# Side-chain requirements for a minibinder to an Escherichia coli adhesin

The site on this Escherichia coli adhesin consists of β-strands and the loops between them. Strand edges offer backbone hydrogen bonds that almost any sequence could supply, so a binder must hold its own strands in register while fitting side chains to a mixture of nonpolar, polar and charged neighbors. The structures are models, and every effect on binding is a computed judgment, drawn from how the predicted interface scores rather than from an experiment.

Target sequence: MKNNKAFYRSALATAIVMALSAPAFAADNAVSTTPVTLDKDKTTLDQDVVINGDKKITAVTIETSDSDKDLNVTFGGHDITAASTVNQDFVEGVKVSGNKNVVINATDSTITAQGEGTYVRTAMVIDSTGDVVVNGGNFVAKNEKGSATGISLEGAQGNNEPPRESWRLNSLRKR

Starting 68-residue binder: MAKNVNIRKYRNEDGSTVVEVELADGTVVELELDDDDDDDDSVLEVPVGNDTLIFRKRKNKIDITIEQ

Folding the sequences together gives this model.
């Protein structure tokens, strides 16, 4: 007997409609065409970011080093796009840097890194020694000529630690 | 269908790094790794429905991709 599924879908649809109703204020469609830094002084993205260029592109940088505390950053459902046509330049949607813990709220945001090039297009680069939590987000990387990576995690360093196995699958579960 | 994922990267007490990826269907993959895998490209592929979650480890780098 398949009961209760209709109620669940109905409640989910209501939540989506309420979210769409709120964007009436955002119908101005303003975008940033200059890279944005989020840090202790600016933790909220307040418009879409669209960077097109002929050089190395990082559209949004989340910098934690200057903060005394862990950060909570939000994209507010805004989209982030980085694109370059230069073959020899990296293209990054979002880069996380520094040494403090950060929570990144990317719900309903699409982060895109694109453009043809021999260097990688990466939607999000995590280059931080702090803990990083990413809530939500769609990560899109496109490169018809070279590599494309959704999310890259760098900076996991353990100096003088004994070697371990490269990978261990600790768990696979479905909530 | 929205493709919202959740990612957690944190460091254990023993210095190892843990990466957890939660997919939209509720599937969670948790990996524990260390940071001195020298020159081997290690690839872990986890089938999730009609998609494949691919982890590629390089020296000091983990790349995460979802492909069909």
């Amino acid at each position: 007997m398949k009961n209760n599924k209709a109620f669940y879908r109905s409640a989910l649809a209501t939540a989506i409609v309420m979210a769409l109703s709120a964007p009436a204020f955002a119908a101005d469609n303003a975008v940033s065409t200059t890279p944005v830094t989020l840090d202790k002084d600016k933790t909220t993205l307040d418009q879409d970011v669209v960077i097109n260029g002929d050089k190395k592109i990082t559209a949004v940088t989340i910098e934690t080093s200057d903060s005394d505390k862990d950060l909570n950053v939000t994209f507010g459902g805004h989209d982030i796009t980085a694109a370059s046509t230069v073959n020899q330049d990296f293209v990054e949607g979002v880069k996380v840097s520094g040494n403090k813990n950060v929570v990144i709220n990317a719900t309903d945001s699409t982060i895109t890194a694109q453009g043809e090039g021999t260097y990688v297009r990466t939607a999000m680069v995590i280059d931080s020694t702090g803990d990083v939590v990413v809530n939500g987000g769609n990560f899109v990387a496109k490169n018809e000529k070279g590599s494309a990576t959704g999310i890259s995690l760098e900076g996991a360093q353990g100096n003088n630690e004994p070697p371990r196995e490269s990978w261990r699958l600790n768990s696979l579960r479905k909530r | 269908m929205a493709k919202n994922v959740n990612i957690r990267k944190y460091r254990n007490e023993d210095g190892s790094t843990v990466v957890e990826v939660e997919l939209a269907d509720g599937t969670v993959v948790e990996l524990e790794l260390d940071d001195d895998d020298d020159d081997d490209d290690s690839v872990l592929e986890v089938p999730v429905g009609n998609d494949t979650l691919i982890f590629r480890k390089r020296k000091n780098k983990i790349d995460i991709t979802i492909e069909q």

Each candidate is built from, and compared with, the best design so far. All mutations are in the binder, and all residues numbered above 100 belong to the target.

## The strand edges and the target's Trp167

The candidate p.Lys57Met/p.Asp63Tyr scores far below the starting design. Originally, binder Lys57 lies against the target's Trp167, while Asp63 touches Thr149 and hydrogen-bonds to Ser152. The mutations remove two charges and put a bulky ring in place of a small hydrogen-bond acceptor. The mutant cannot be placed reliably on the target, so the cause remains open.

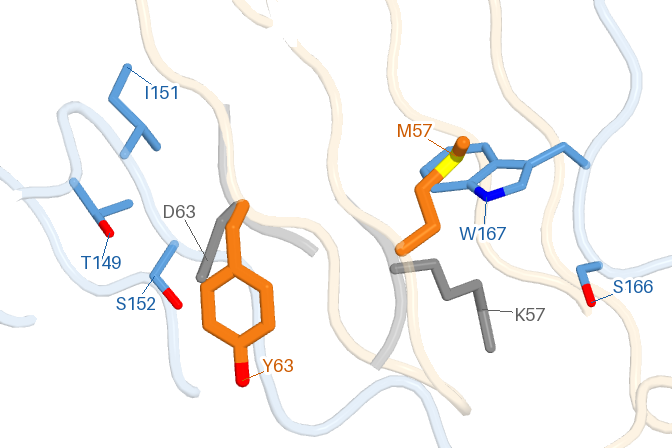
p.Lys57Met/p.Asp63Tyr laid onto the earlier pose near Thr149, Ser152 and Trp167, with old side chains gray, new ones orange and target residues blue. Only one of the repeated predictions is pictured each time, with dashes for its possible hydrogen bonds; some don't hold up in repeat predictions, and the text doesn't count them.

A large predicted loss follows p.Ser42Ala/p.Ile64Thr. Binder Ser42 contacts Trp167, and Ile64 pairs its backbone with the target's Gly150 and Ile151 while resting on Leu153. Threonine brings less nonpolar surface and a hydroxyl, which may suit this greasy spot poorly, but the model yields no dependable pose to support that reading.

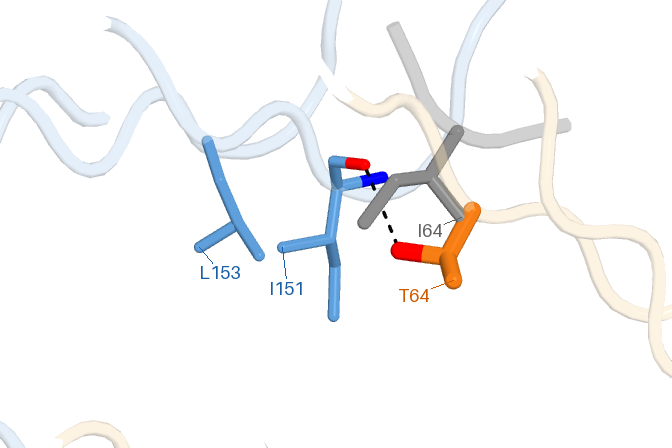
p.Ile64Thr beside target Ile151 and Leu153.

With p.Glu30Ala/p.Glu32Val/p.Leu33Met, the score is essentially unchanged. The binder's glutamates pair with the target strand spanning Arg168 to Ser171, and Glu32 forms a salt bridge to Arg168. In the shifted pose these bonds vanish: Ala30 touches Arg168, Val32 has no stable partner, and Met33 reaches Ala156 instead of Trp167. The contacts do not explain why so much is lost at no apparent cost.

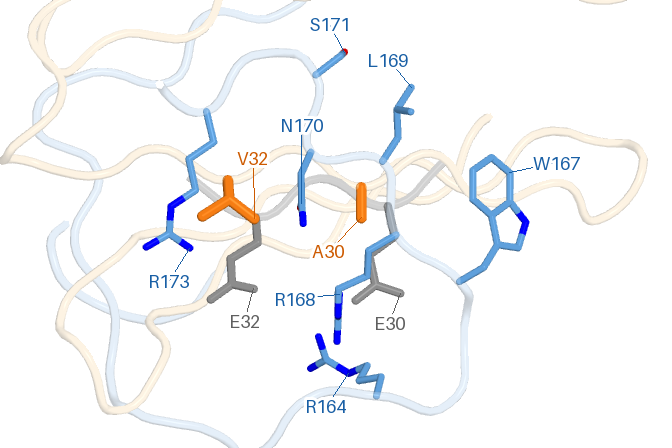
p.Glu30Ala/p.Glu32Val along the target strand bearing Arg168, Asn170 and Ser171.

The pair p.Val48Ala/p.Ile62Leu gives a predicted gain and is carried forward. Binder position 48 makes no lasting target contact in either form. Leu62 keeps the backbone bond to Leu153 and the contact with Trp167, but no longer packs against Leu153. Moving the side-chain branch outward may help the binder settle into its shifted pose, although neither mutation is tested alone.

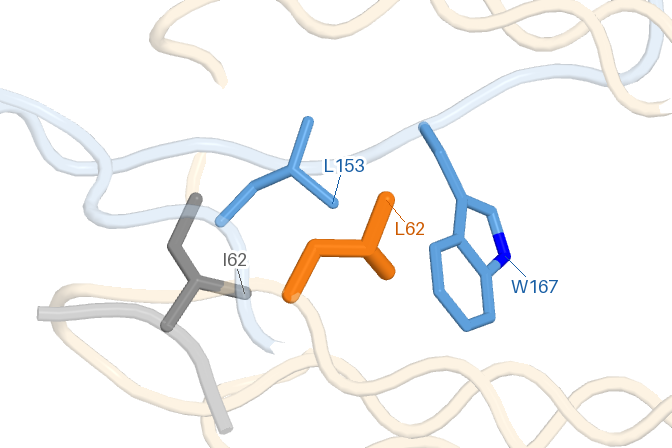
p.Ile62Leu with target Leu153 and Trp167.

Next, p.Phe55Met/p.Ile64Val scores below the best design so far. Binder residue 55 only grazes Trp167, before and after. Val64 retains the backbone bond to Ile151 but, being one carbon shorter, no longer reaches Leu153. That missing nonpolar contact could contribute, as could the removal of an aromatic ring from the binder.

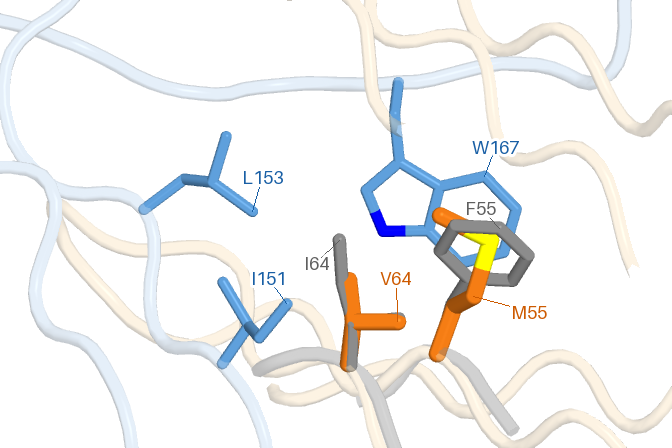
p.Phe55Met/p.Ile64Val near target Ile151, Leu153 and Trp167.

## The target loop leading into Arg168

The single mutation p.Asp34Leu brings a predicted gain, and this candidate becomes the best design so far. Asp34, in a binder loop, offers only a backbone bond to the target's Ser166. Leucine keeps it and, as the pose shifts, nestles against Pro163, Glu165, Trp167 and Arg168. Even charged residues have nonpolar stems, and leucine probably benefits from covering them without bringing another carboxylate near Glu165.

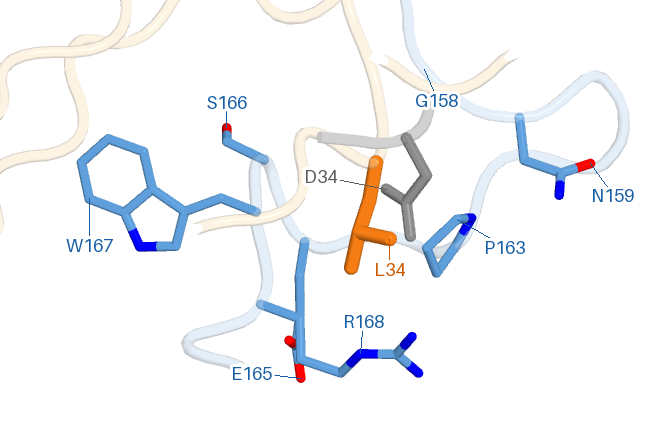
p.Asp34Leu among target Pro163, Glu165, Ser166, Trp167 and Arg168.

For p.Ser16Thr/p.Leu34Asp/p.Leu62Val, the predicted loss is large. Binder Asp34 forms a salt bridge with Arg168 but gives up leucine's broad packing. Thr16 merely brushes Arg164, whereas serine lay against Gly158, and Val62 adds contact with Leu153. The pose moves and bonds to Gln157 and Asn159 disappear. The result fits a preference for leucine at 34, though the other mutations may share responsibility.

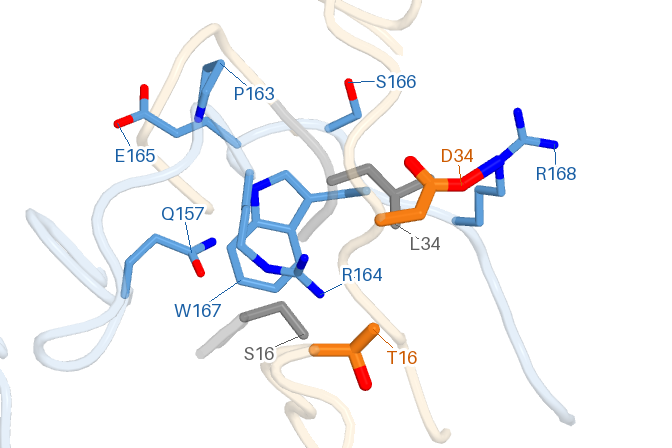
p.Ser16Thr/p.Leu34Asp near target Gln157, Arg164, Glu165 and Arg168.

The candidate p.Ser16Asn/p.Lys59Pro/p.Asn60Gly scores above the best design so far and replaces it. Where serine only touched Gly158, the longer amide of binder Asn16 hydrogen-bonds to Asn160 and the backbone of Asn159. Pro59, like the lysine, has no persistent target contact, and Gly60 preserves the backbone bonds to Gly155 and Ala156. Proline and glycine often suit turns, so the gain could reflect the new bonds, a better-shaped binder loop, or both.

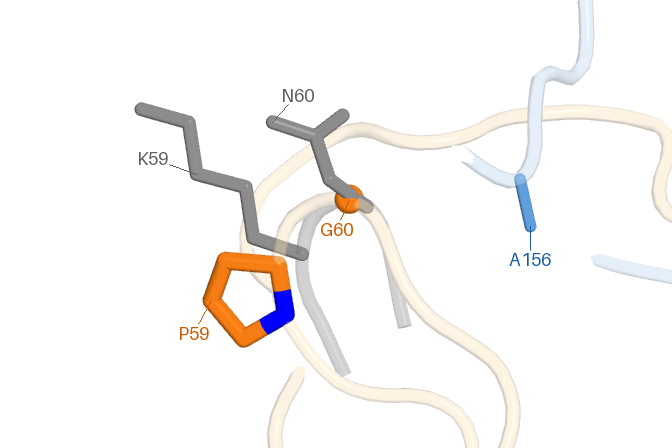
p.Lys59Pro/p.Asn60Gly beside target Ala156.

Introducing p.Ala24Pro/p.Asp35Pro produces a predicted loss. Binder residue 24 has no regular target partner either way. Asp35 makes a backbone bond to Ser166, which gives way to Pro35 contacts with Asn159 and Pro162, and the bond from Asn16 to Asn160 also goes. Proline has no backbone NH and restricts the chain, so it may disturb pairing with this loop.

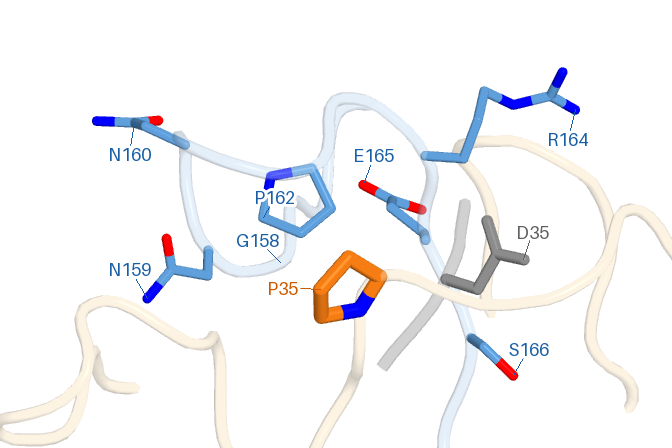
p.Asp35Pro near target Asn159, Pro162 and Ser166.

The combination p.Tyr10Phe/p.Asp35Pro/p.Leu44Phe also scores below the best design so far. Binder Phe10 keeps tyrosine's contact with Asp131, and Phe44 meets Leu169 where leucine met Trp167. In a shifted pose, Pro35 again lacks the Ser166 bond and only skims Arg164 and Glu165. As the mutation shared with the previous candidate, it is the leading suspect.

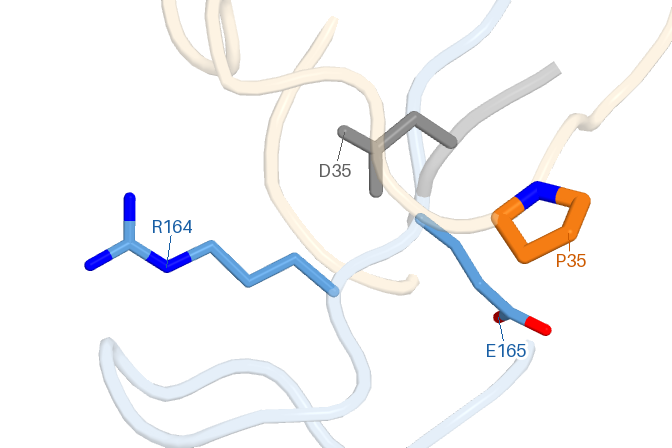
p.Asp35Pro near target Arg164 and Glu165, with the old binder laid onto the new pose.

## The flanks at target Asp131 and Leu169

A predicted loss accompanies p.Thr27Glu/p.Leu44Phe. Binder Thr27 lightly touches Leu172, Arg173 and Lys174, whereas Glu27 leans on Leu172 and forms no salt bridge with either basic residue. Phe44 again trades Trp167 for Leu169. Glutamate favors strands less than threonine does, which might matter, but the contacts single out neither mutation.

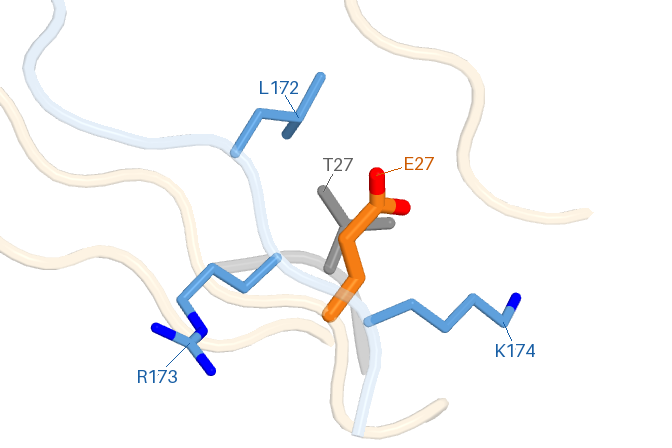
p.Thr27Glu beside target Leu172, Arg173 and Lys174.

The candidate p.Lys9Tyr/p.Glu32Leu falls far below the best design so far. Binder Lys9 lays its stem on Leu153 and hydrogen-bonds to the backbone of Ser128 and Gly130. Tyrosine adds packing with Ile126 and Val132 but loses those bonds, while Leu32 forfeits the Arg168 salt bridge and a hydrogen bond to Asn170. Since an earlier candidate tolerates losing Glu32, the lysine is plausibly the costlier removal.

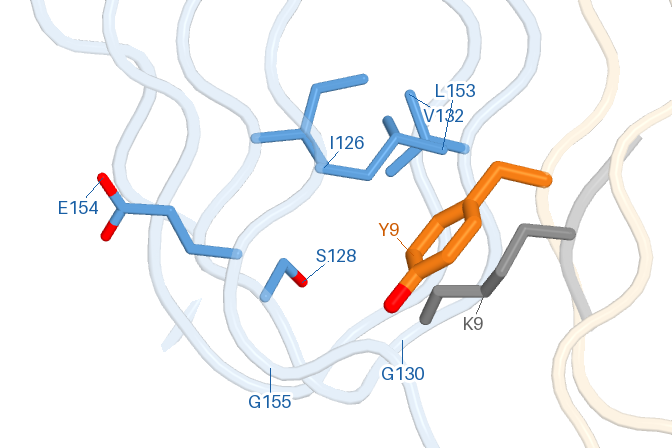
p.Lys9Tyr among target Ile126, Ser128, Gly130, Val132 and Leu153.

On its own, p.Tyr10Phe leaves the score about level and is not retained. Either binder ring rests against the target's Asp131, suggesting that the hydroxyl contributes little.

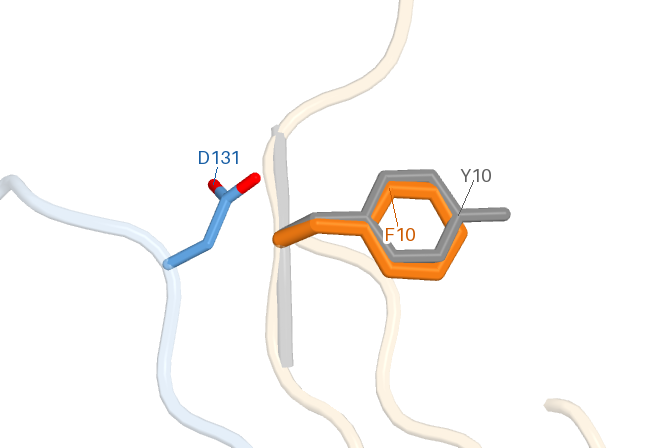
p.Tyr10Phe against target Asp131.

Together, p.Ala24Pro/p.Leu44Phe yield a predicted gain and are adopted. Binder Pro24 still has no steady target partner. Phe44 takes up Leu169 in place of Trp167, while binder Val19 moves from Leu153 to Trp167, suggesting a repacked nonpolar face. Both mutations appear in earlier losing candidates, which points toward Pro35 and Glu27 as the liabilities there, although this pair may work only in combination.

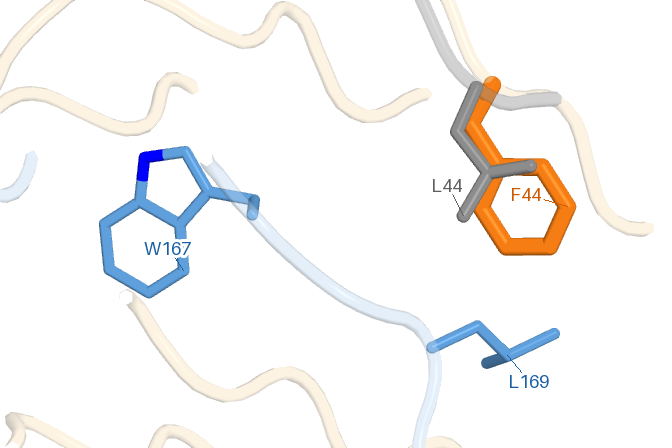
p.Leu44Phe with target Trp167 and Leu169.

## The target's Asn159 loop and nonpolar strand face

With p.Asn16Thr/p.Leu34Asp comes a large predicted loss. Binder Thr16 gives up asparagine's hydrogen bond and packing with Asn159. Asp34 gains a salt bridge to Arg168 but loses leucine's contact with Glu165 and its backbone bonds to Asn159, Asn160 and Ser166. The shifted pose also brings binder Asp35 close to Glu165, so charge repulsion may compound a weaker hold on the loop.

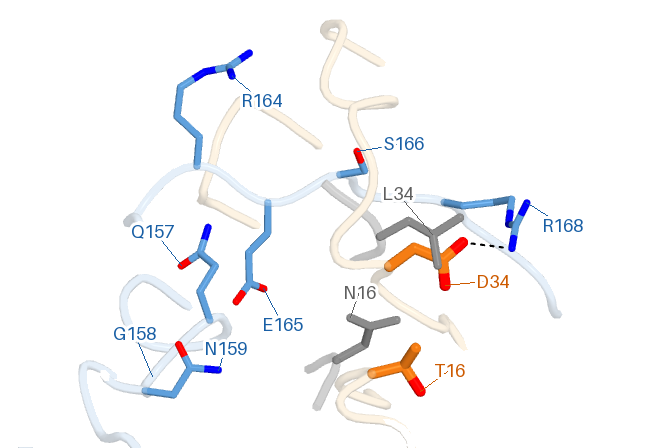
p.Asn16Thr/p.Leu34Asp near target Asn159, Glu165, Ser166 and Arg168.

The triple mutant p.Lys3Glu/p.Tyr10Phe/p.Leu34Asp likewise scores far below the best design so far. Binder Glu3 lacks lysine's backbone bond to Asn138 and only grazes Gly137, while Phe10 stays on Asp131. The pose shifts, Asp34 keeps none of leucine's contacts, and Asn16 lets go of Asn159. Every return to aspartate at 34 thus accompanies a large loss, though always alongside other mutations.

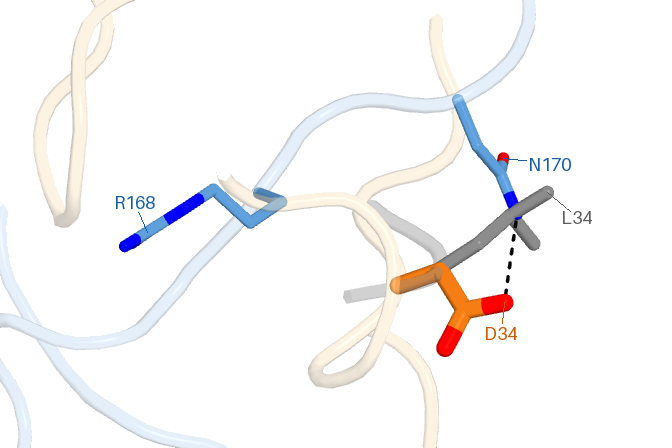
p.Leu34Asp near target Arg168 and Asn170, with the old binder laid onto the new pose.

A steep predicted loss results from p.Lys9Met/p.Leu31Phe/p.Asp40Gly. Binder Met9 touches Ile126 and Leu153 but, like tyrosine, misses the bonds to Ser128 and Gly130. Phe31 loses leucine's fit against Trp167 and Leu169, perhaps because the ring is too bulky, and Gly40 drops aspartate's hydrogen bond to Ser166. Any of these could contribute.

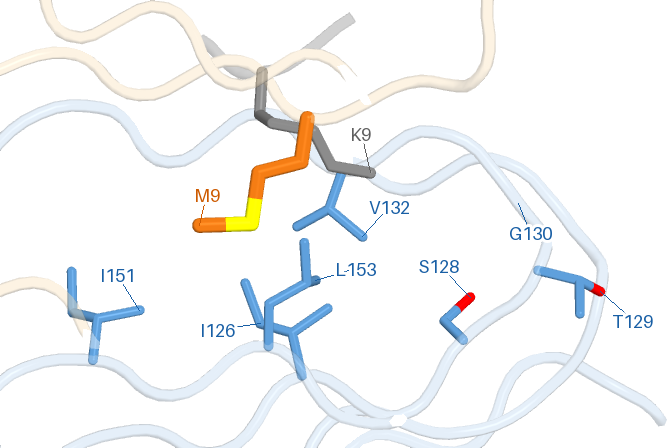
p.Lys9Met among target Ile126, Ser128, Gly130 and Leu153.

The pair p.Val46Lys/p.Ile64Leu scores far below the best design so far. Binder Val46 sits against the target's Leu172, a nonpolar contact that the charged lysine abandons. Leu64 packs against Ile151 and keeps its backbone bond there, but loses the bond to Gly150. Leucine lacks isoleucine's strand-favoring β-branch, so either mutation may be responsible.

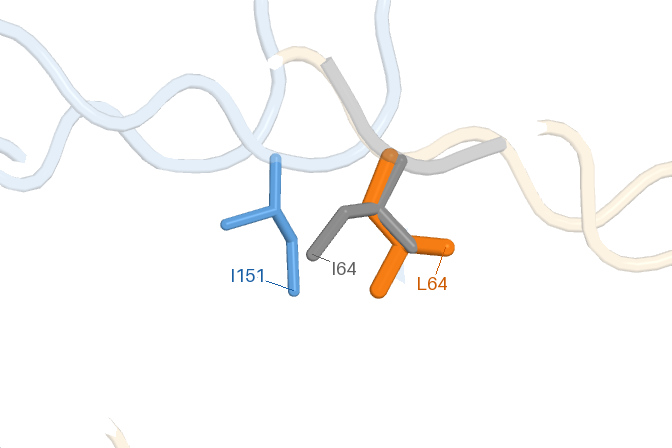
p.Ile64Leu beside target Ile151.

## What the predictions favor

The best design overall carries p.Ser16Asn/p.Ala24Pro/p.Asp34Leu/p.Leu44Phe/p.Val48Ala/p.Lys59Pro/p.Asn60Gly/p.Ile62Leu. It scores far above the starting design, and its interface is predicted with confidence.

Final binder sequence: MAKNVNIRKYRNEDGNTVVEVELPDGTVVELELLDDDDDDDSVFEVPAGNDTLIFRKRPGKLDITIEQ

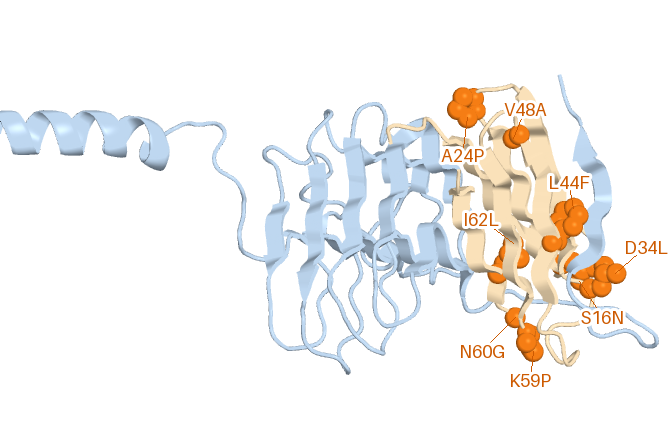
The final complex, with the target pale blue, the binder pale orange and side chains that differ from the start shown as orange spheres.

The predictions favor a binder that pairs its backbone with three target segments: Val132 to Asn138 through binder residues 3 to 9, Gly150 to Ala156 through residues 60 to 64, and Ser166 to Arg173 through residues 28 to 34. Nonpolar side chains complete the fit, with binder Val19, Leu31, Leu33 and Leu62 around Trp167, Phe44 on Leu169 and Val46 on Leu172. Leucine at 34, against Glu165 and Arg168, has the clearest support, being the only gain isolated by a single mutation.

Polar groups appear most useful where they meet target backbone, as binder Lys9 does at Ser128 and Gly130, and Asn16 at Asn159. Position 10 accepts tyrosine or phenylalanine. The clearest thing to avoid is aspartate at 34, even when it offers a salt bridge. On the weaker evidence of combined mutations, the predictions also disfavor proline at 35, threonine at 16, glutamate at 27, lysine at 46, and replacement of Lys9 or Ile64.